An arginine next to a tyrosine marked one end of the binding site on the target, a bacterial GGDEF domain-containing protein. From there, a helical surface ran past more charged residues to a patch of leucine and phenylalanine, bordered by a glycine-containing loop. The starting design was an 89-residue minibinder. Nothing here was measured: both the structures and the binding outcomes were predictions.

Target sequence: MPMKGGAGVKKLESKFQGSMEAGFGRILNRDLFLFLLDLEVKRAQRYQNFLCLMLLKIKQLSKDHNGEGLETCNRILSNLLMEEMRESDIIGSLELNKLVVLLPYADVKAGDHVKSRFGDALKYYEFKNRGFEITIDQVCFPVHGTNTMDLIKKALEAEST

Starting binder: MKKLKEEYENILKKFKKIVKKYFADKFLEGYEEIIKELEELEKEIEELMKKAYKKGSGYYFQIIEIIDNDAKRIKKDYKKLYKKKKKKK

Computed backbone of the complex, before any changes:
Amino acid sequence: MPMKGGAGVKKLESKFQGSMEAGFGRILNRDLFLFLLDLEVKRAQRYQNFLCLMLLKIKQLSKDHNGEGLETCNRILSNLLMEEMRESDIIGSLELNKLVVLLPYADVKAGDHVKSRFGDALKYYEFKNRGFEITIDQVCFPVHGTNTMDLIKKALEAEST
Amino acid sequence: MKKLKEEYENILKKFKKIVKKYFADKFLEGYEEIIKELEELEKEIEELMKKAYKKGSGYYFQIIEIIDNDAKRIKKDYKKLYKKKKKKK
């Protein structure tokens, strides 16, 4: 497995690593992520702060692996993204093929930098060779929308193919 | 069999209710009650995090820790708003 630092994982990173391999506790389900996103949007509205939302879409190029391969891709992608996230950032899975990252206090420019780092991180794993294509779409409060549903809708409607 | 899921869901439900009250409290009239509820919730969260750690559940430990962080942020923000309002009076 080409996972960076897999054999050299710091002993302090997680005492749960041996029994909890997926890190699913750090990747929020849809309901919890959307709740926390709405909370953060309401905070940004109240305090006039920025935030950015990143939507990463997994396109399965082969139909032969109905969800088993997609599940693995989701987990690997999630791990790559979490290595580039700040402690304040939140990651969730809206669907098996849609990961979403919330960046509190990030304006458009800060979001652009994070998007670039995510793009670079994706190079550590050959997604296309394994039958997957990853796209990253960014929407930011308040530039692209001023409420939670507008931001989500715009992220989902972004030019992902 | 694992009670962690049920306790987590109870904590999440309580947290959602408190958050709803917090954002609805435009005039900070519920400050004392909401802060008390947050502090009680934080105690429940701390106990559940200890339980998740003891049982070796990194999943529940991590997800509950996220809720704990947000509860603390709300409490901090709410106290700041309350102090500002008292200074203006």
């Amino acid at each position: 497995m080409p996972m960076k630092g897999g054999a050299g994982v710091k002993k302090l990173e997680s005492k749960f690593q041996g029994s909890m391999e997926a890190g699913f506790g750090r990747i929020l389900n849809r309901d919890l992520f959307l709740f926390l996103l709405d909370l953060e949007v309401k905070r940004a509205q109240r305090y006039q702060n920025f935030l950015c939302l990143m939507l990463l879409k997994i396109k399965q190029l082969s139909k032969d692996h109905n969800g088993e391969g997609l599940e693995t891709c989701n987990r690997i992608l999630s791990n790559l993204l979490m290595e580039e996230m700040r402690e304040s950032d939140i990651i969730g899975s809206l669907e098996l093929n849609k990961l979403v990252v919330l960046l509190p206090y990030a304006d458009v420019k800060a979001g652009d930098h994070v998007k670039s780092r995510f793009g670079d991180a994706l190079k550590y794993y050959e997604f296309k060779n394994r039958g997957f294509e990853i796209t990253i779409d960014q929407v930011c409060f308040p530039v692209h929308g001023t409420n939670t549903m507008d931001l989500i809708k715009k992220a989902l409607e972004a030019e992902s193919t | 069999m694992k009670k962690l899921k049920e306790e987590y869901e109870n904590i999440l439900k309580k947290f959602k209710k408190i958050v709803k009250k917090y954002f609805a409290d435009k005039f900070l009239e519920g400050y004392e009650e909401i802060i008390k509820e947050l502090e009680e919730l934080e105690k429940e969260i701390e106990e559940l995090m200890k339980k998740a750690y003891k049982k070796g559940s990194g999943y529940y430990f991590q997800i509950i820790e996220i809720i704990d962080n947000d509860a603390k942020r709300i409490k901090k923000d709410y106290k700041k708003l309350y102090k500002k309002k008292k200074k203006k009076k």

The binder's first helix lay against target Leu32, Phe35 and Leu39 and reached Arg46 and Tyr47. Its third helix ran from the target loop around Gly25 to Glu40, Arg43 and that same arginine-tyrosine pair. Each mutant was made from, and compared with, the best design so far, called the baseline.

## Mutant 1: position 9

Changing glutamate 9 to methionine made the binder bind worse in the prediction. Neither side chain at this first-helix position kept steady contact with the target. Elsewhere, target Leu39 lost binder Val19 and picked up Asp70, while binder Tyr22 settled against target Arg46. These shifts did not clearly explain the decline. Glu9 stayed.

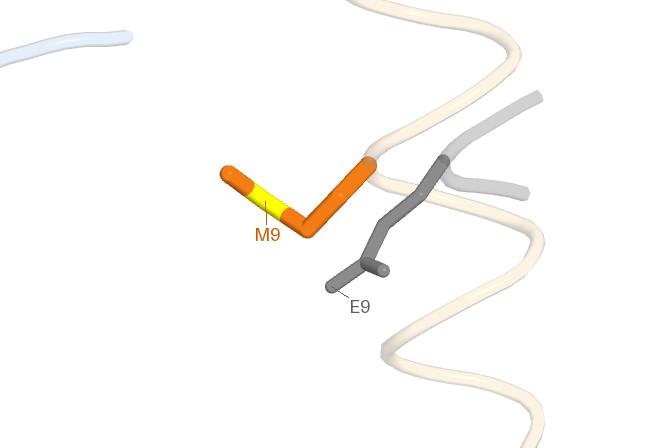
Glutamate 9 to methionine, with the old side chain in gray and the new in orange; target residues, otherwise blue, were too distant to draw. These views use one predicted model apiece and draw its polar contacts as dashes; the description keeps to bonds found in a majority of the models.

## Mutant 2: position 81

Modelling leucine 81 to glutamate suggested better binding. The leucine, on the third helix, had rested against target Arg46 and Tyr47. Glutamate kept the packing against Tyr47, added a hydrogen bond to it, and formed a salt bridge with Arg46.

The likely advantage was that a carboxylate could answer the charge and hydrogen-bond donors of these neighbors, which leucine could only touch. This mutant became the baseline.

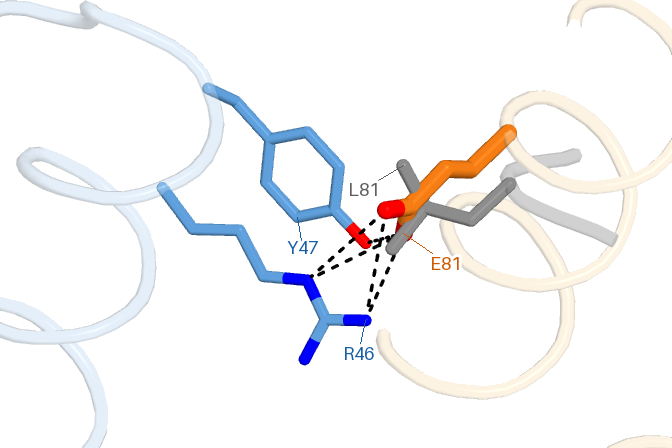
Leucine 81 to glutamate, beside target Arg46 and Tyr47.

## Mutant 3: position 81

Glutamate 81 to isoleucine was predicted to destabilize binding. Isoleucine still leaned on target Tyr47, but the hydrogen bond and the salt bridge to Arg46 disappeared, as did binder Tyr22's packing against that arginine. A second hydrophobic residue had now fallen short here, supporting the idea that the polar contacts mattered. Glu81 was kept.

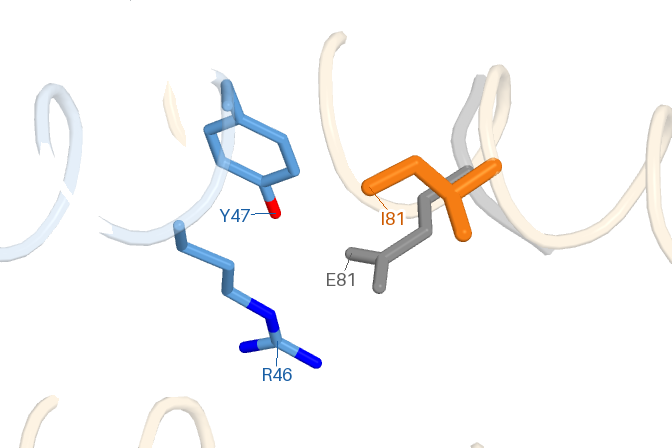
Glutamate 81 to isoleucine, with target Arg46 and Tyr47.

## Mutant 4: position 73

Arginine 73 to methionine yielded a binder expected to grip about as firmly as the baseline. This third-helix arginine had formed a salt bridge with target Glu40 and had both packed against and hydrogen-bonded to Tyr105. It also lay against the like-charged target Arg43.

Methionine retained only the Arg43 packing, while binder Ile63 and Ile74 gained contact with target Leu32 and Leu39, respectively. Less repulsion and the extra packing may have offset the lost bonds. Arg73 remained.

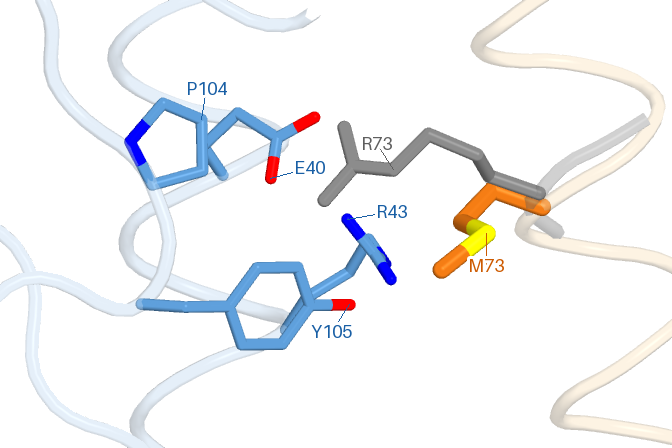
Arginine 73 to methionine, among target Glu40, Arg43, Pro104 and Tyr105.

## Mutant 5: position 81

Changing glutamate 81 to aspartate made little difference to predicted binding. The shorter acid preserved the salt bridge with target Arg46, along with the hydrogen bond and packing at Tyr47. Backbone hydrogen bonds from binder Tyr22 and Asp25 to Arg46 dropped out, among other shifts, without an evident net cost. Negative charge seemed to matter more than exact reach. The baseline kept glutamate.

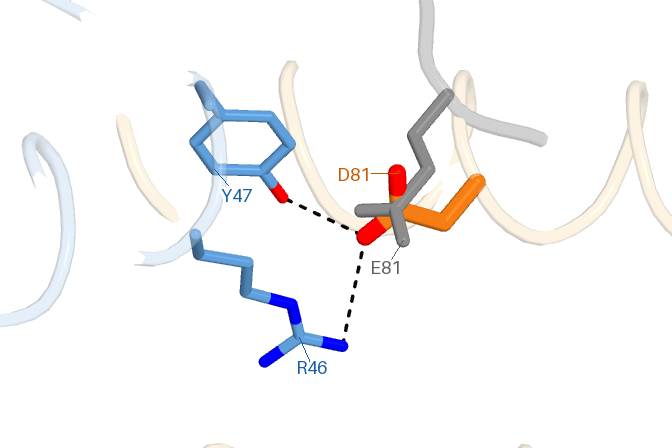
Glutamate 81 to aspartate, next to target Arg46 and Tyr47.

## Mutant 6: position 12

The prediction for leucine 12 to tryptophan pointed to far poorer binding. On the first helix, leucine had sat against target Leu32, and tryptophan touched both Leu32 and Phe35. The contacts alone therefore did not explain the loss. Possibly the bulky indole fitted awkwardly where the helices met, even though it reached more hydrophobic surface. Leu12 was retained.

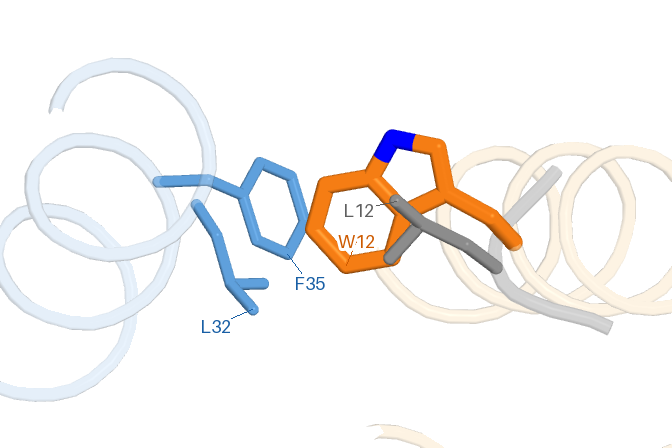
Leucine 12 to tryptophan, with target Leu32 and Phe35.

## Mutant 7: position 22

Tyrosine 22 to asparagine was computed to be strongly destabilizing for binding. This first-helix tyrosine had laid its ring against target Arg46 and Tyr47, hydrogen-bonded to Tyr47, and bonded to Arg46 through its backbone. The mutant could not be placed reliably on the target, so its contacts were unknown. A small amide plausibly failed to replace the ring's broad packing surface. The baseline stood.

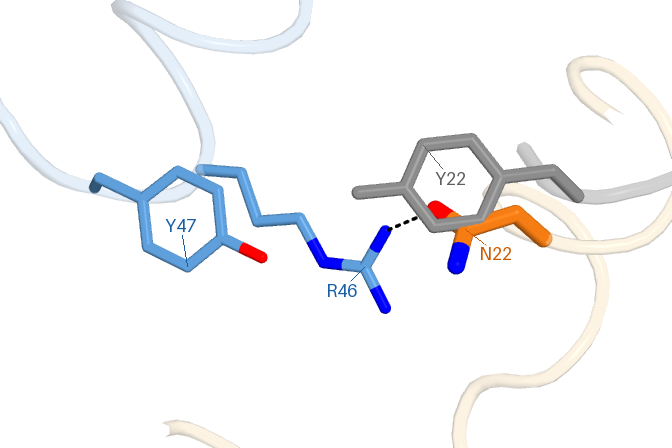
Tyrosine 22 to asparagine, shown with target Arg46 and Tyr47.

## Mutant 8: position 63

Isoleucine 63 to alanine gave a binder with a weaker predicted grip. From the third helix, isoleucine had covered target Gly25, whereas alanine only grazed Leu32. The binder shifted position, and its Tyr59 found new hydrogen bonds to target Asn29. Since glycine offered no side chain, the binder probably needed to supply the bulk to close that gap. Ile63 stayed.

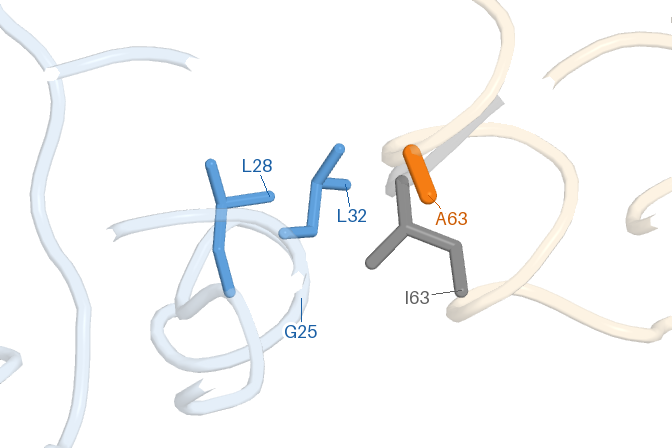
Isoleucine 63 to alanine, near target Gly25, Leu28 and Leu32.

## Mutant 9: position 65

Changing glutamate 65 to lysine left modelled binding about the same. The third-helix glutamate had merely brushed target Lys4, and the new lysine made no lasting contact. Tolerance of a full charge reversal suggested a position outside the working interface. The mutation was not carried forward.

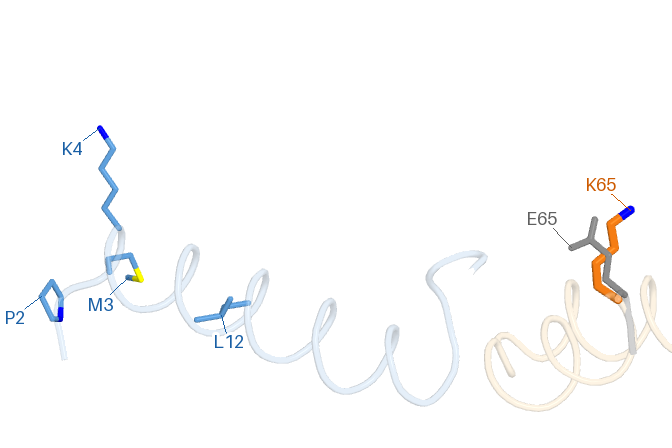
Glutamate 65 to lysine, with target Pro2, Met3, Lys4 and Leu12.

## Mutant 10: position 22

Modelling tyrosine 22 to phenylalanine indicated better binding. Removing the hydroxyl cost the hydrogen bond to target Tyr47, but the ring still lay against Arg46 and Tyr47, and the backbone bond to Arg46 survived. Farther off, binder Ser57 gained a hydrogen bond to target Glu21, and binder Ile63 regained target Leu32.

Taken with the asparagine result, this implied that the ring was the useful part of tyrosine. The hydroxyl may not have repaid the cost of leaving water, though the distant adjustments could also have helped. Phe22 joined Glu81 in the new baseline.

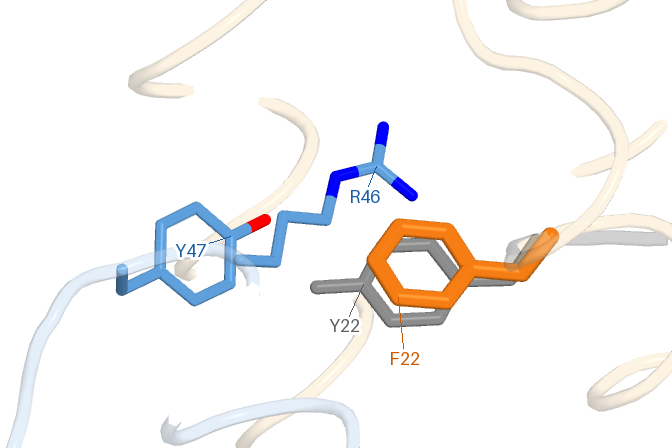
Tyrosine 22 to phenylalanine, beside target Arg46 and Tyr47.

## Mutant 11: position 16

For lysine 16 to tyrosine, the predicted verdict was a large loss of binding. The first-helix lysine had packed against target Phe35, presumably through its flexible hydrocarbon stem. No trustworthy bound arrangement emerged for the mutant, leaving the cause uncertain. A rigid ring may have been unable to lie where that stem did. Lys16 was kept.

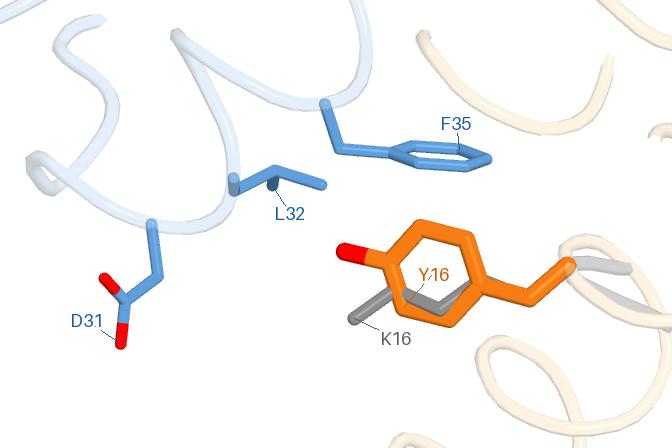
Lysine 16 to tyrosine, overlaid on the baseline's pose, with target Asp31, Leu32 and Phe35.

## Mutant 12: position 16

Lysine 16 to asparagine produced a binder expected to hold the target less firmly. Asparagine still touched target Phe35, but the surrounding packing changed: binder Leu12 moved from target Leu32 to Phe35, and binder Val19 lost Phe35. With both a ring and a short amide faring worse, lysine's combination of length and flexibility looked useful, although its charge could not be ruled out. The baseline was unchanged.

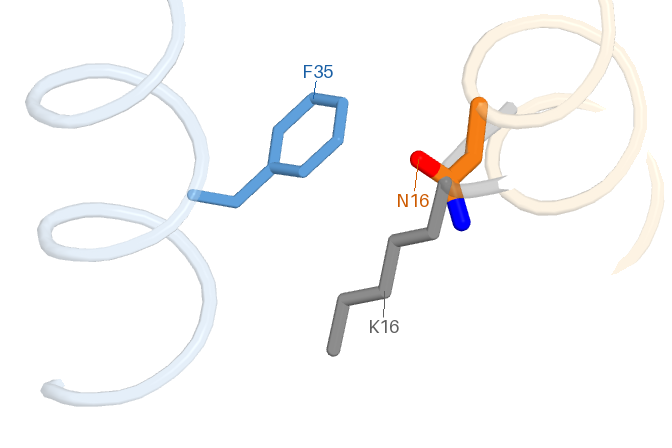
Lysine 16 to asparagine, against target Phe35.

## Mutant 13: position 81

Changing glutamate 81 to lysine made predicted binding far worse. A positive charge now sat near target Arg46 in place of the salt bridge, and the Tyr47 contacts vanished. Binder Phe22 and Asp25 also lost their backbone hydrogen bonds to Arg46.

Repulsion probably disturbed the whole cluster. That reading fitted the series, in which acids did best, hydrophobic residues trailed and lysine fell far behind. Glu81 stayed.

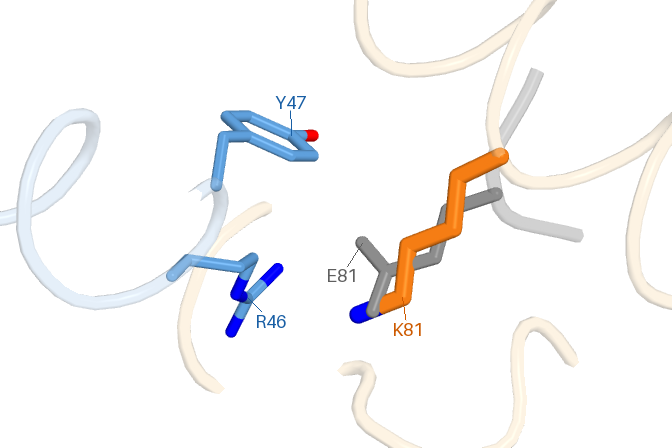
Glutamate 81 to lysine, with target Arg46 and Tyr47.

## Mutant 14: position 19

The calculation for valine 19 to tyrosine suggested poorer binding. Valine, on the first helix, had contacted both target Phe35 and Leu39, while tyrosine kept only Leu39. On the third helix, Ile63 lost target Leu32, and the salt bridge to target Arg43 passed from Asp77 to Asp70. The larger ring seemed to change how the binder was seated. Val19 was retained.

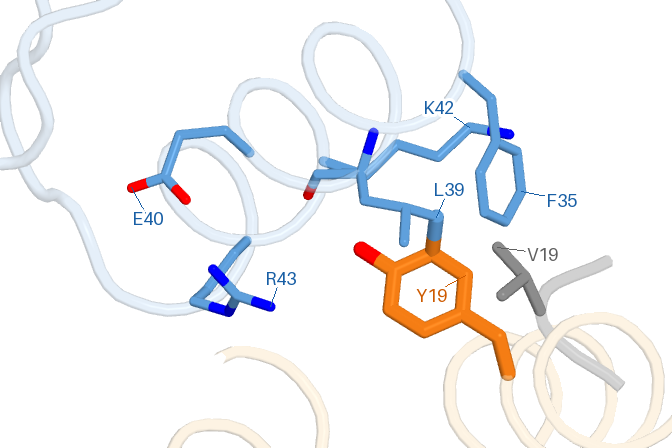
Valine 19 to tyrosine, among target Phe35, Leu39, Glu40, Lys42 and Arg43.

## Mutant 15: position 77

Aspartate 77 to isoleucine came out as severely destabilizing for predicted binding. The third-helix aspartate had formed a salt bridge with target Arg43 and rested against Tyr47. The mutant's placement was too uncertain to read contacts from, but isoleucine could not form that salt bridge, which was a plausible cause. Asp77 remained.

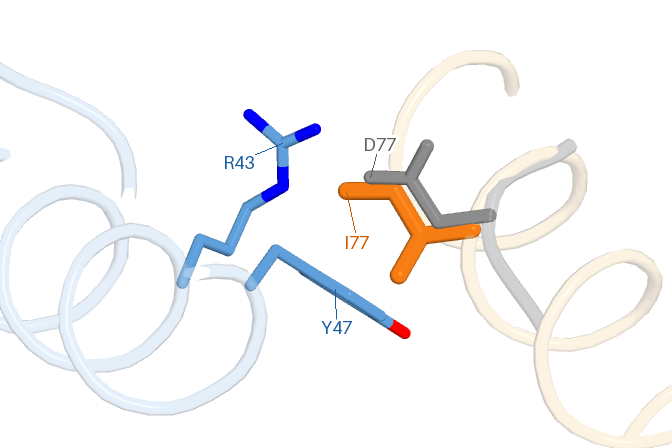
Aspartate 77 to isoleucine, overlaid on the baseline's pose, with target Arg43 and Tyr47.

## What the predictions favored

The best design was mutant 10, carrying leucine 81 to glutamate and tyrosine 22 to phenylalanine. It was predicted to bind far better than the start, with a confidently modelled interface.

Final binder: MKKLKEEYENILKKFKKIVKKFFADKFLEGYEEIIKELEELEKEIEELMKKAYKKGSGYYFQIIEIIDNDAKRIKKDYKKEYKKKKKKK

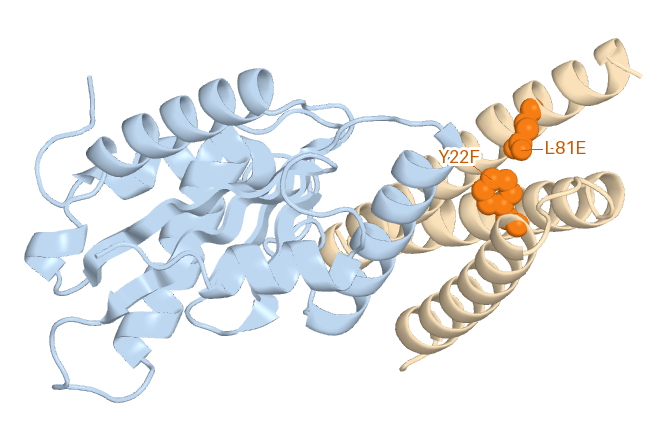
The final complex, with the target in pale blue, the binder in pale orange and the mutated side chains, Phe22 and Glu81, as orange spheres.

At the target's arginine-rich end, the predictions favored acids and a plain aromatic ring: binder Asp77 facing Arg43, glutamate or aspartate at 81 facing Arg46 and Tyr47, and Phe22 lying against that same pair.

Over target Leu32, Phe35 and Leu39, they preferred modest aliphatic side chains at binder positions 12 and 19 and a long, flexible lysine at 16. Binder Phe15 and Phe23 also packed along this stretch but were never varied. By the target's Gly25 loop, the bulk of binder Ile63 was preferred, alongside the untested Tyr59 and Gln62. Binder positions 65 and 73 each tolerated the one replacement tried.

The predictions argued against large aromatics at binder positions 12, 16 and 19, smaller side chains such as asparagine at 16 or 22 and alanine at 63, hydrophobic replacements for the acids at 9, 77 and 81, and a positive charge facing target Arg46.